User: How does a binder grip a site where positively charged arginines sit beside greasy leucines and a methionine? The target is an HTH gntR-type domain-containing protein from Micromonosporaceae, and the binder is a 94-residue minibinder.

Target sequence: MPIEPHLDRVLRLIRENIAAGTWPPGHKLPTHRQLAEEYGVGMTTIRQAVLLLRTTGELNGHQGVGVFVPDKG

Starting binder: GPSSRADLREWLALERQYLAWKARVLAEVAELEARFRDDPAFIFAKLLVLDIFGDLDFAFANGIRTGKFDLAEMRLVLADARRDYREIIRPFEQ

Co-folded model of the target and the binder:
Amino acid sequence: MPIEPHLDRVLRLIRENIAAGTWPPGHKLPTHRQLAEEYGVGMTTIRQAVLLLRTTGELNGHQGVGVFVPDKG
Amino acid sequence: GPSSRADLREWLALERQYLAWKARVLAEVAELEARFRDDPAFIFAKLLVLDIFGDLDFAFANGIRTGKFDLAEMRLVLADARRDYREIIRPFEQ
Repeated sequence: MPIEPHLDRVLRLIRENIAAGTWPPGHKLPTHRQLAEEYGVGMTTIRQAVLLLRTTGELNGHQGVGVFVPDKG
Repeated sequence: GPSSRADLREWLALERQYLAWKARVLAEVAELEARFRDDPAFIFAKLLVLDIFGDLDFAFANGIRTGKFDLAEMRLVLADARRDYREIIRPFEQ
């Protein structure tokens, strides 16, 4: 299997947690630092992934409150 | 009380350090724009830098709004932001 870039792996792992219900609608994600440590990547990679997922609507970001899985709407 | 005043004083001093760093980052980004303005990777890097500043601007303001000055945490957040910026900008430096 080809080496998966860190960004793609982080995107996949976040999406899997959402799809599996590990992070249900409304769930507050771990901080960028916690995710970086958990996934073994740099903070920049986490910030990139989260920003992309916010632009697609897969995550909601609230400055100073955190990053959340959107409600089912 | 006196400890609340000391914490506020240290919070404002830390914010002053942040603002000085932010100004240096903005100047550095401005210099890079001459070379990379239309590069999609650089455009995205700028969005990431703005995202960092948004988080920090809010965090410093929130300390004032709430009167809760977690100095140790704020120092860690600022250190992480500086490290994050270096990773973001490294591909565009000579």

Model: It has to accommodate both chemistries. On the starting binder's second helix, Phe44 and Leu48 lie against the target's Gln48 and Leu51, while Asp51 and Asp55 pair with target Arg47. On its third helix, Asp80 pairs with target Arg33, and Asp84 with target Arg47. All structures and outcomes here are computed, not measured. Each step changes the binder and is compared with the parent, the best design so far.

User: Does D51A+D80N give the target a stronger partner than the parent?

Model: No, a far weaker one is predicted. In the parent, Asp51 forms salt bridges with target Arg47 and Arg54, and Asp80 forms one with target Arg33. Alanine and asparagine are both neutral, and the variant has no reliably modelled position. Lost charge pairing is a likely cause, though this step cannot divide the blame.

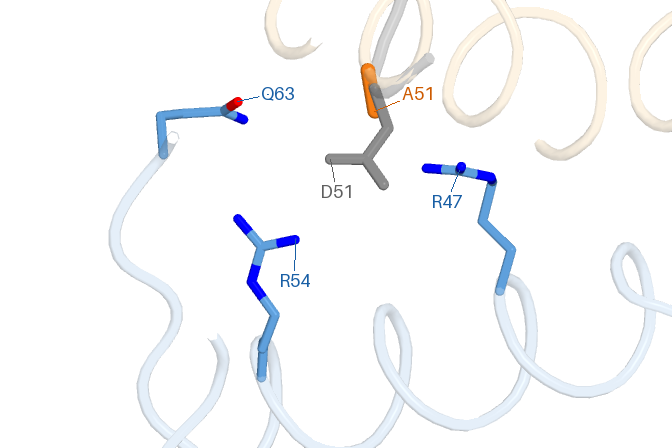
D51A, with the variant laid onto the parent's pose, shows the old side chain in gray, the new in orange, and target Arg47, Arg54 and Gln63 in blue. Here and below, any dashes link polar atoms that lie close in one sampled model; the text goes by what most predictions agree on, which may be fewer bonds.

User: Is binding worse or better with E87Y?

Model: Neither; predicted binding is about the same. The binder's Glu87 hydrogen-bonds to target Thr44 and rests against it, whereas tyrosine only grazes it. That hydrogen bond seems dispensable.

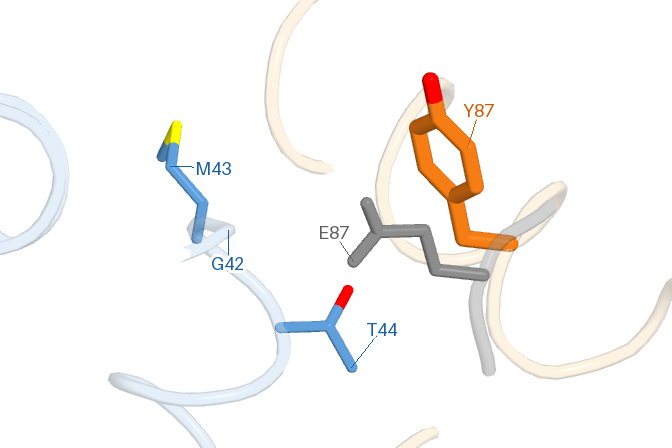
E87Y is shown beside target Gly42, Met43 and Thr44.

User: Give me a call on D80N alone: keep, cut, or indifferent?

Model: Cut; predicted binding worsens. The binder's Asp80 pairs with target Arg33 and lies against target Met43. Asparagine has nearly the same shape, yet the variant cannot be placed with confidence, which suggests that the charge matters. The loss is smaller than with D51A+D80N, so D51A probably did harm of its own.

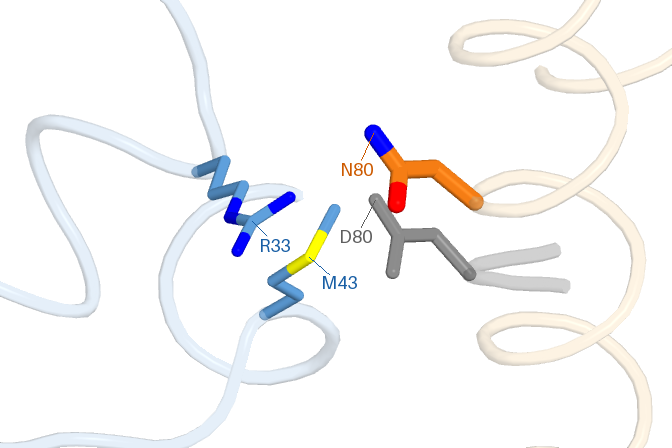
D80N is shown with target Arg33 and Met43.

User: Could you check whether L76E makes a stronger partner?

Model: It makes an equivalent one, by prediction. Leu76, on the binder's third helix, leans on target Arg33. Glutamate could in principle pair with that arginine, but it finds no lasting contact, and losing the leucine has little apparent cost.

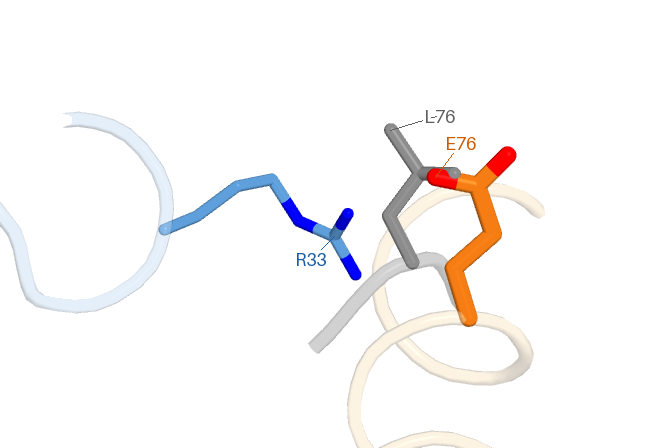
L76E is shown near target Arg33.

User: Is binding worse or better with D84L?

Model: Worse, as computed. Leucine cannot replace the salt bridge from binder Asp84 to target Arg47, and no dependable arrangement of the complex emerges. A purely hydrocarbon side chain probably suits this polar spot poorly.

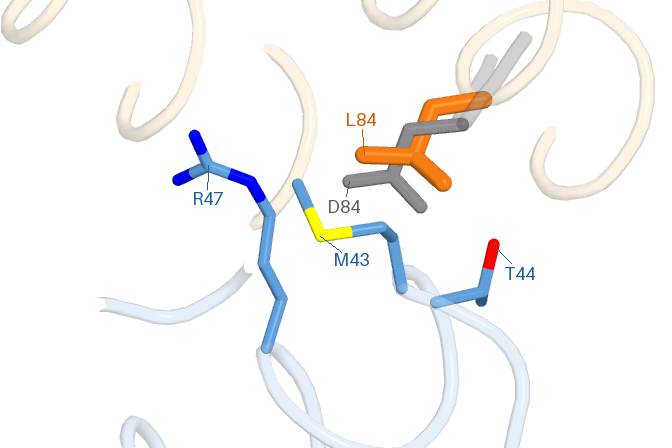
D84L is shown among target Met43, Thr44 and Arg47.

User: Keep, cut, or indifferent on I52D?

Model: Cut; modelled binding worsens. Ile52, on the binder's second helix, rests against target Arg47. An acid might look attractive there, but aspartate is short and may lose the packing without reaching the charge. That is an inference, since the variant's placement is uncertain.

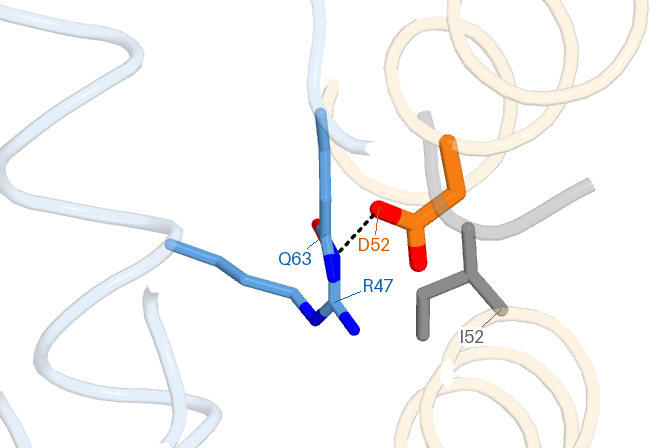
I52D is shown with target Arg47 and Gln63.

User: Does F58S give the target a stronger partner?

Model: No, an equivalent one is expected. The binder's Phe58 covers Gln63 and Gly64 in a target loop. Serine still meets Gln63, and binder Asn62 gains a hydrogen bond to the backbone of target Gly64, so the ring appears replaceable.

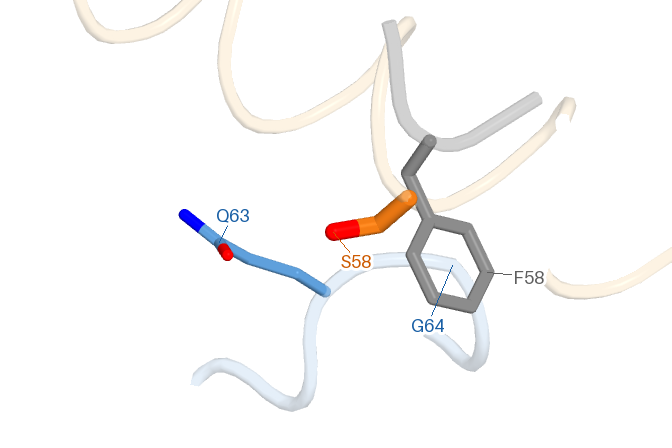
F58S is shown beside target Gln63 and Gly64.

User: Worse or better with I52E?

Model: Neither; computed binding holds level. Glutamate keeps isoleucine's packing against target Arg47 and adds a salt bridge, perhaps because it reaches farther than aspartate. The binder also gains contacts with target His62, Gln63 and Val65, but loses packing against target Leu51 and Leu52. These shifts may cancel.

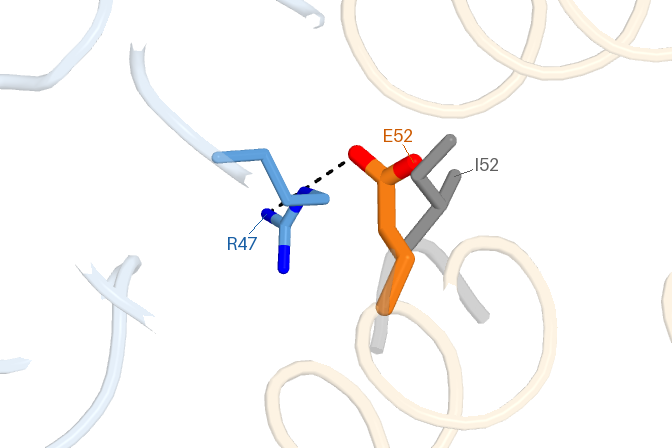
I52E is shown with target Arg47.

User: What is your call on F58E?

Model: Indifferent; predicted binding is flat. Glutamate retains the ring's contact with target Gly64 but not Gln63, which now hydrogen-bonds to binder Asp51. The starting design remains the parent.

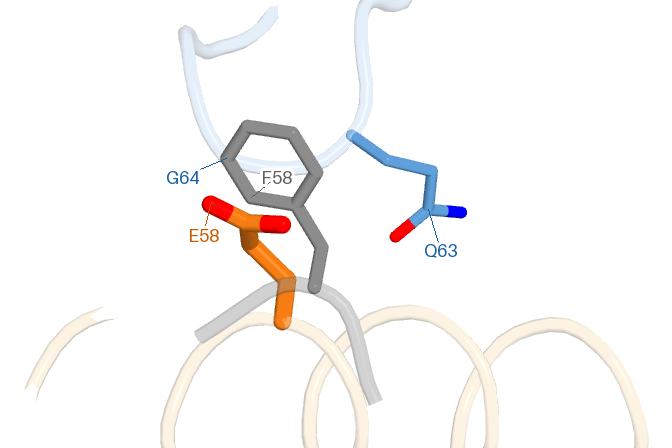
F58E is shown next to target Gln63 and Gly64.

User: Does R5P+F58G make a stronger partner than the parent?

Model: Yes, a stronger one is predicted, and both changes carry forward. Position 5, on the binder's first helix, has no persistent target contact as arginine or proline. Glycine at binder position 58 only brushes target Gln63 and Gly64, where the ring used to rest. Removing bulk might ease the fit, or proline might favor the start of the helix, but the contacts do not explain the gain, and neither change is tested alone.

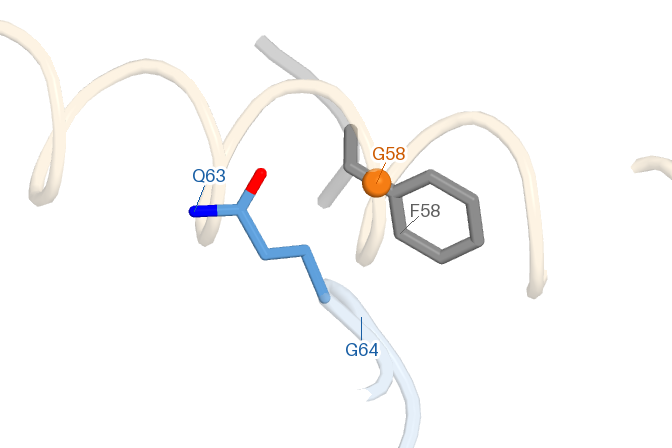
F58G is shown beside target Gln63 and Gly64.

User: Is binding worse or better with V77S?

Model: Better, by prediction, so Ser77 joins the parent. Valine at this third-helix position has no regular contact with the target, while serine lightly touches target Arg33. Binder Glu87 also gains packing against target Thr44. A smaller, polar residue may let the helix settle differently, though these contacts are thin evidence.

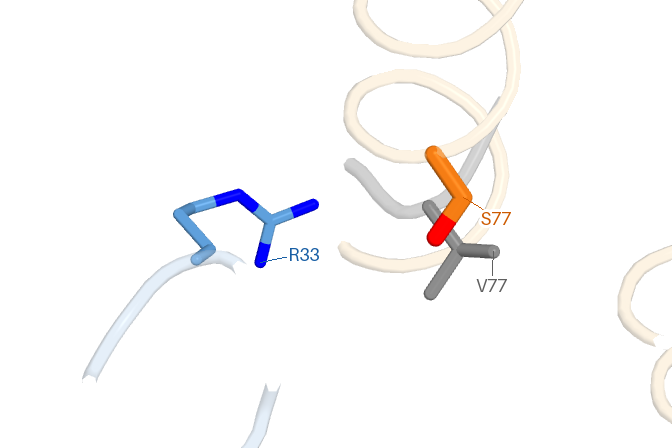
V77S is shown near target Arg33.

User: Keep, cut, or indifferent on D80F?

Model: Cut; predicted binding falls sharply. Phenylalanine lies against target Arg33 and Met43 but cannot make aspartate's salt bridge. Binder Phe44 also loses target Leu52, and binder Asp51 and Asp55 lose hydrogen bonds to target Gln63. Together with D80N, this suggests that neither similar shape nor added bulk replaces the charge.

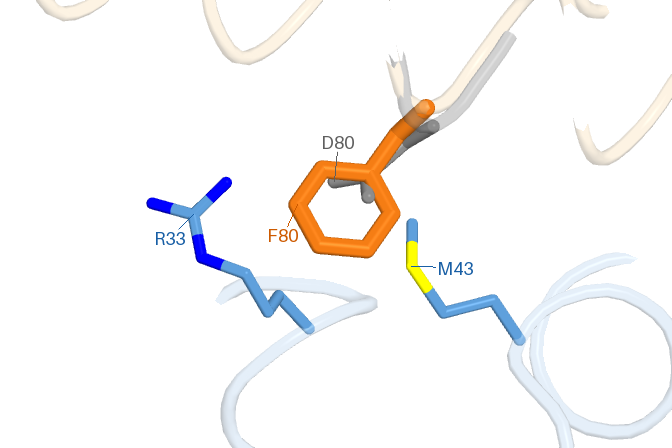
D80F is shown with target Arg33 and Met43.

User: Could you check whether A23P+L76R gives a stronger partner?

Model: It gives an equivalent one, as modelled. Binder position 23, in the first helix, holds no target contact before or after. Binder Arg76 rests against target Arg33 as leucine did, despite bringing two positive charges close. Since glutamate is also tolerated, position 76 seems fairly insensitive to charge.

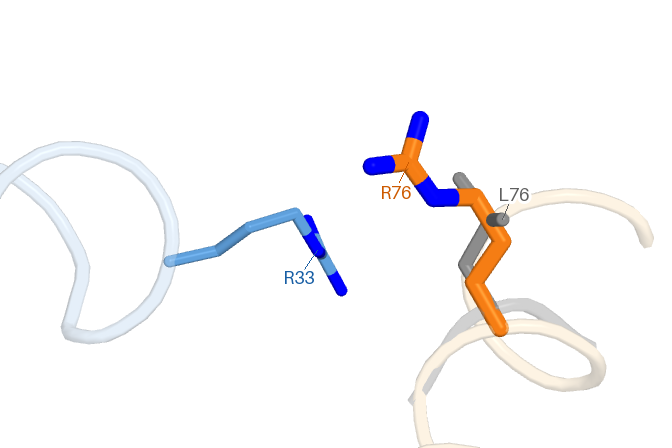
L76R is shown next to target Arg33.

User: Worse or better with D51E+D84N?

Model: Far worse, in the prediction. Binder Glu51 keeps the salt bridge to target Arg54 but loses aspartate's links to Arg47 and Gln63. Binder Asp84, which in this parent simply rests on target Thr44, becomes an asparagine that touches target Met43 and hydrogen-bonds to Thr44 and Arg47. Elsewhere, binder Phe44 loses target Leu52, and binder Asp55 loses its bond to target Gln63. The losses seem to outweigh the new bonds, but either change could be responsible.

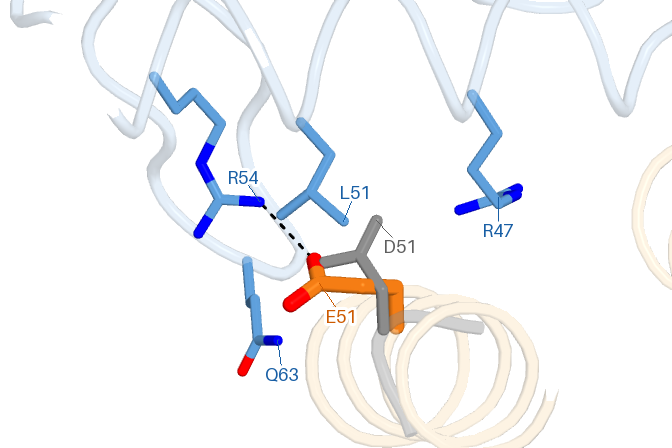
D51E is shown with target Arg47, Leu51, Arg54 and Gln63.

User: Give me a call on D84Q.

Model: Keep; predicted binding improves, and this becomes the parent. Where aspartate rests only on target Thr44, glutamine lies against both Met43 and Thr44 and hydrogen-bonds to Arg47. Its extra length and polar tip plausibly let it do both jobs. The gain comes even though binder Asp55 loses its bond to target Gln63 and binder Glu87 its packing against target Thr44.

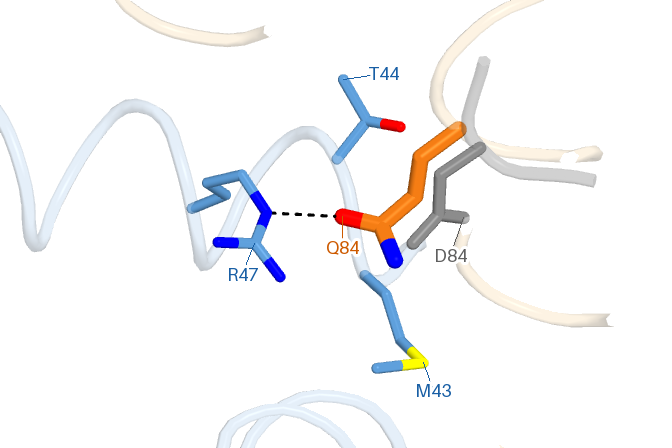
D84Q is shown among target Met43, Thr44 and Arg47.

User: Does D51E alone give the target a stronger partner?

Model: No, a weaker one is expected. Both acids form salt bridges with target Arg47 and Arg54, so the contacts do not account for the loss. The shorter aspartate may simply fit between the arginines with less strain.

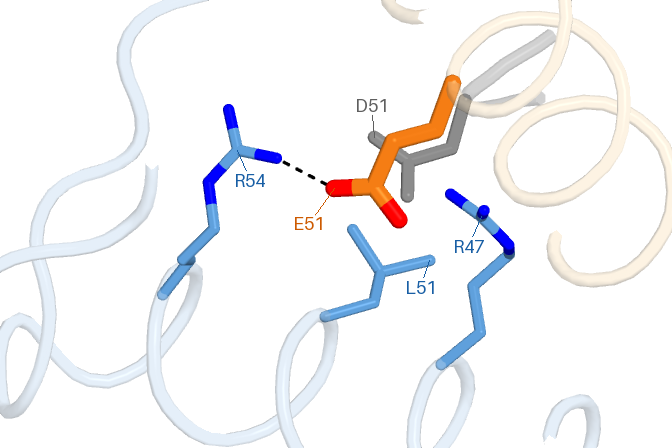
D51E is shown with target Arg47, Leu51 and Arg54.

User: Is binding worse or better with L47F+Q84Y?

Model: Much worse, as computed. In the parent, Leu47 just grazes target Leu51, while Gln84 engages target Met43, Thr44 and Arg47. With two aromatic rings in their place, the binder has no trustworthy position on the target. Crowding is plausible, but it cannot be pinned on either ring.

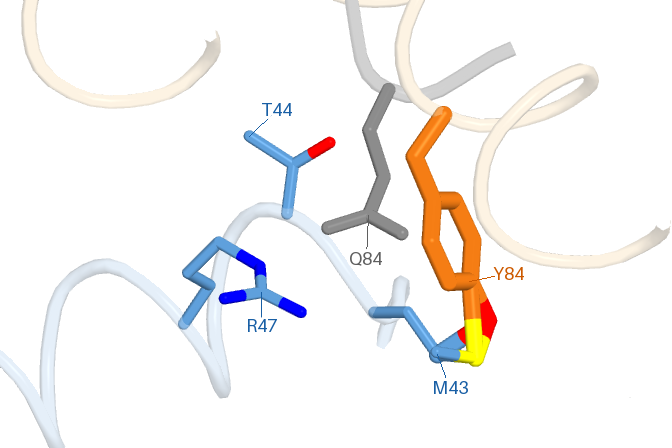
Q84Y is shown with target Met43, Thr44 and Arg47.

User: Keep, cut, or indifferent on R65A?

Model: Indifferent; modelled binding is flat. Neither arginine nor alanine at this position on the binder's second helix engages the target consistently, so that positive charge appears to matter little.

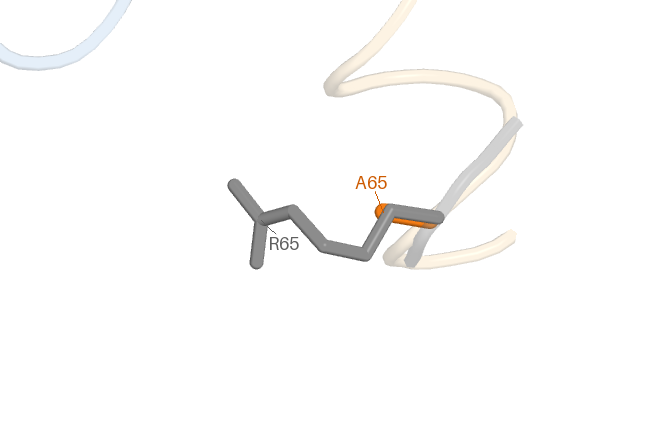
R65A is shown with no target residue close enough to draw.

User: Does F44Y+L76W make a stronger partner?

Model: No, the prediction is a weaker one. Binder Phe44 covers target Gln48, Leu51 and Leu52, whereas tyrosine packs only against Leu51 and hydrogen-bonds to the Gln48 backbone. Binder Leu76 only skims target Arg33 in this parent, and tryptophan presses against both Arg33 and Met43. Meanwhile, binder Asp80 loses its salt bridge to that arginine. Reduced leucine coverage, the broken bridge or both could explain the result.

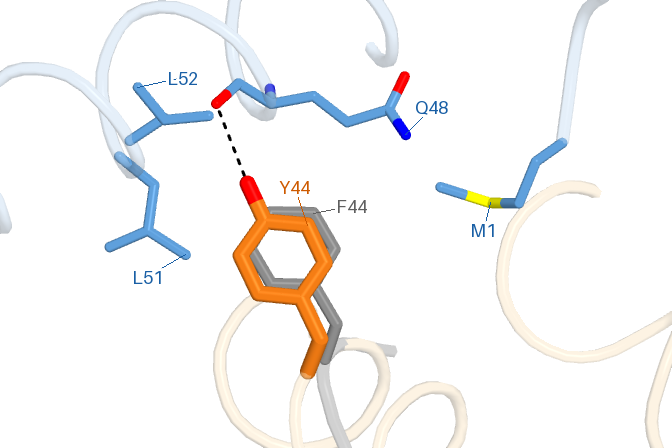
F44Y is shown with target Met1, Gln48, Leu51 and Leu52.

User: Which design comes out best overall?

Model: The one carrying R5P+F58G+V77S+D84Q. It is predicted to bind far better than the start, and its interface is modelled with confidence.

Final binder: GPSSPADLREWLALERQYLAWKARVLAEVAELEARFRDDPAFIFAKLLVLDIFGDLDGAFANGIRTGKFDLAEMRLSLADARRQYREIIRPFEQ

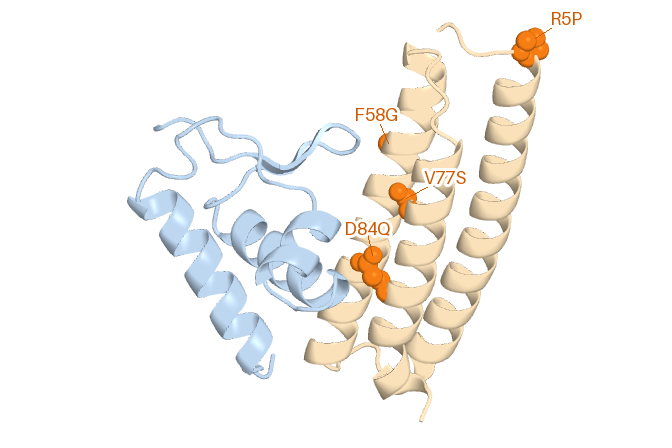
The whole final complex shows the target in pale blue and the binder in pale orange, with side chains that differ from the start as orange spheres.

User: So what does this target want from a binder?

Model: The predictions favor well-placed acids facing its arginines: binder Asp51 between target Arg47 and Arg54, and binder Asp80 against target Arg33. In the final model, binder Asp55 and Glu73 also pair with target Arg47 and Arg33 respectively, though neither is varied. At binder position 84, the favored residue is glutamine, which combines packing against target Met43 and Thr44 with a hydrogen bond to Arg47.

Hydrophobic side chains complete the modelled interface. Binder Phe44 and Leu48 cover the patch around target Leu51, binder Ile52 rests on target Arg47, and binder Ile88 meets target Thr44. Small residues are favored at binder position 77 and possibly 58, where glycine's benefit is seen only alongside Pro5. Binder positions 76 and 87 tolerate some variety.

On the binder, the predictions argue against neutralizing Asp80, lengthening or removing Asp51, and putting aspartate at 52 or leucine at 84. They also disfavor the aromatic pairs L47F+Q84Y and F44Y+L76W. Extra negative charge brings no predicted gain by itself, so an acid's position and reach seem to count for more than the binder's overall charge.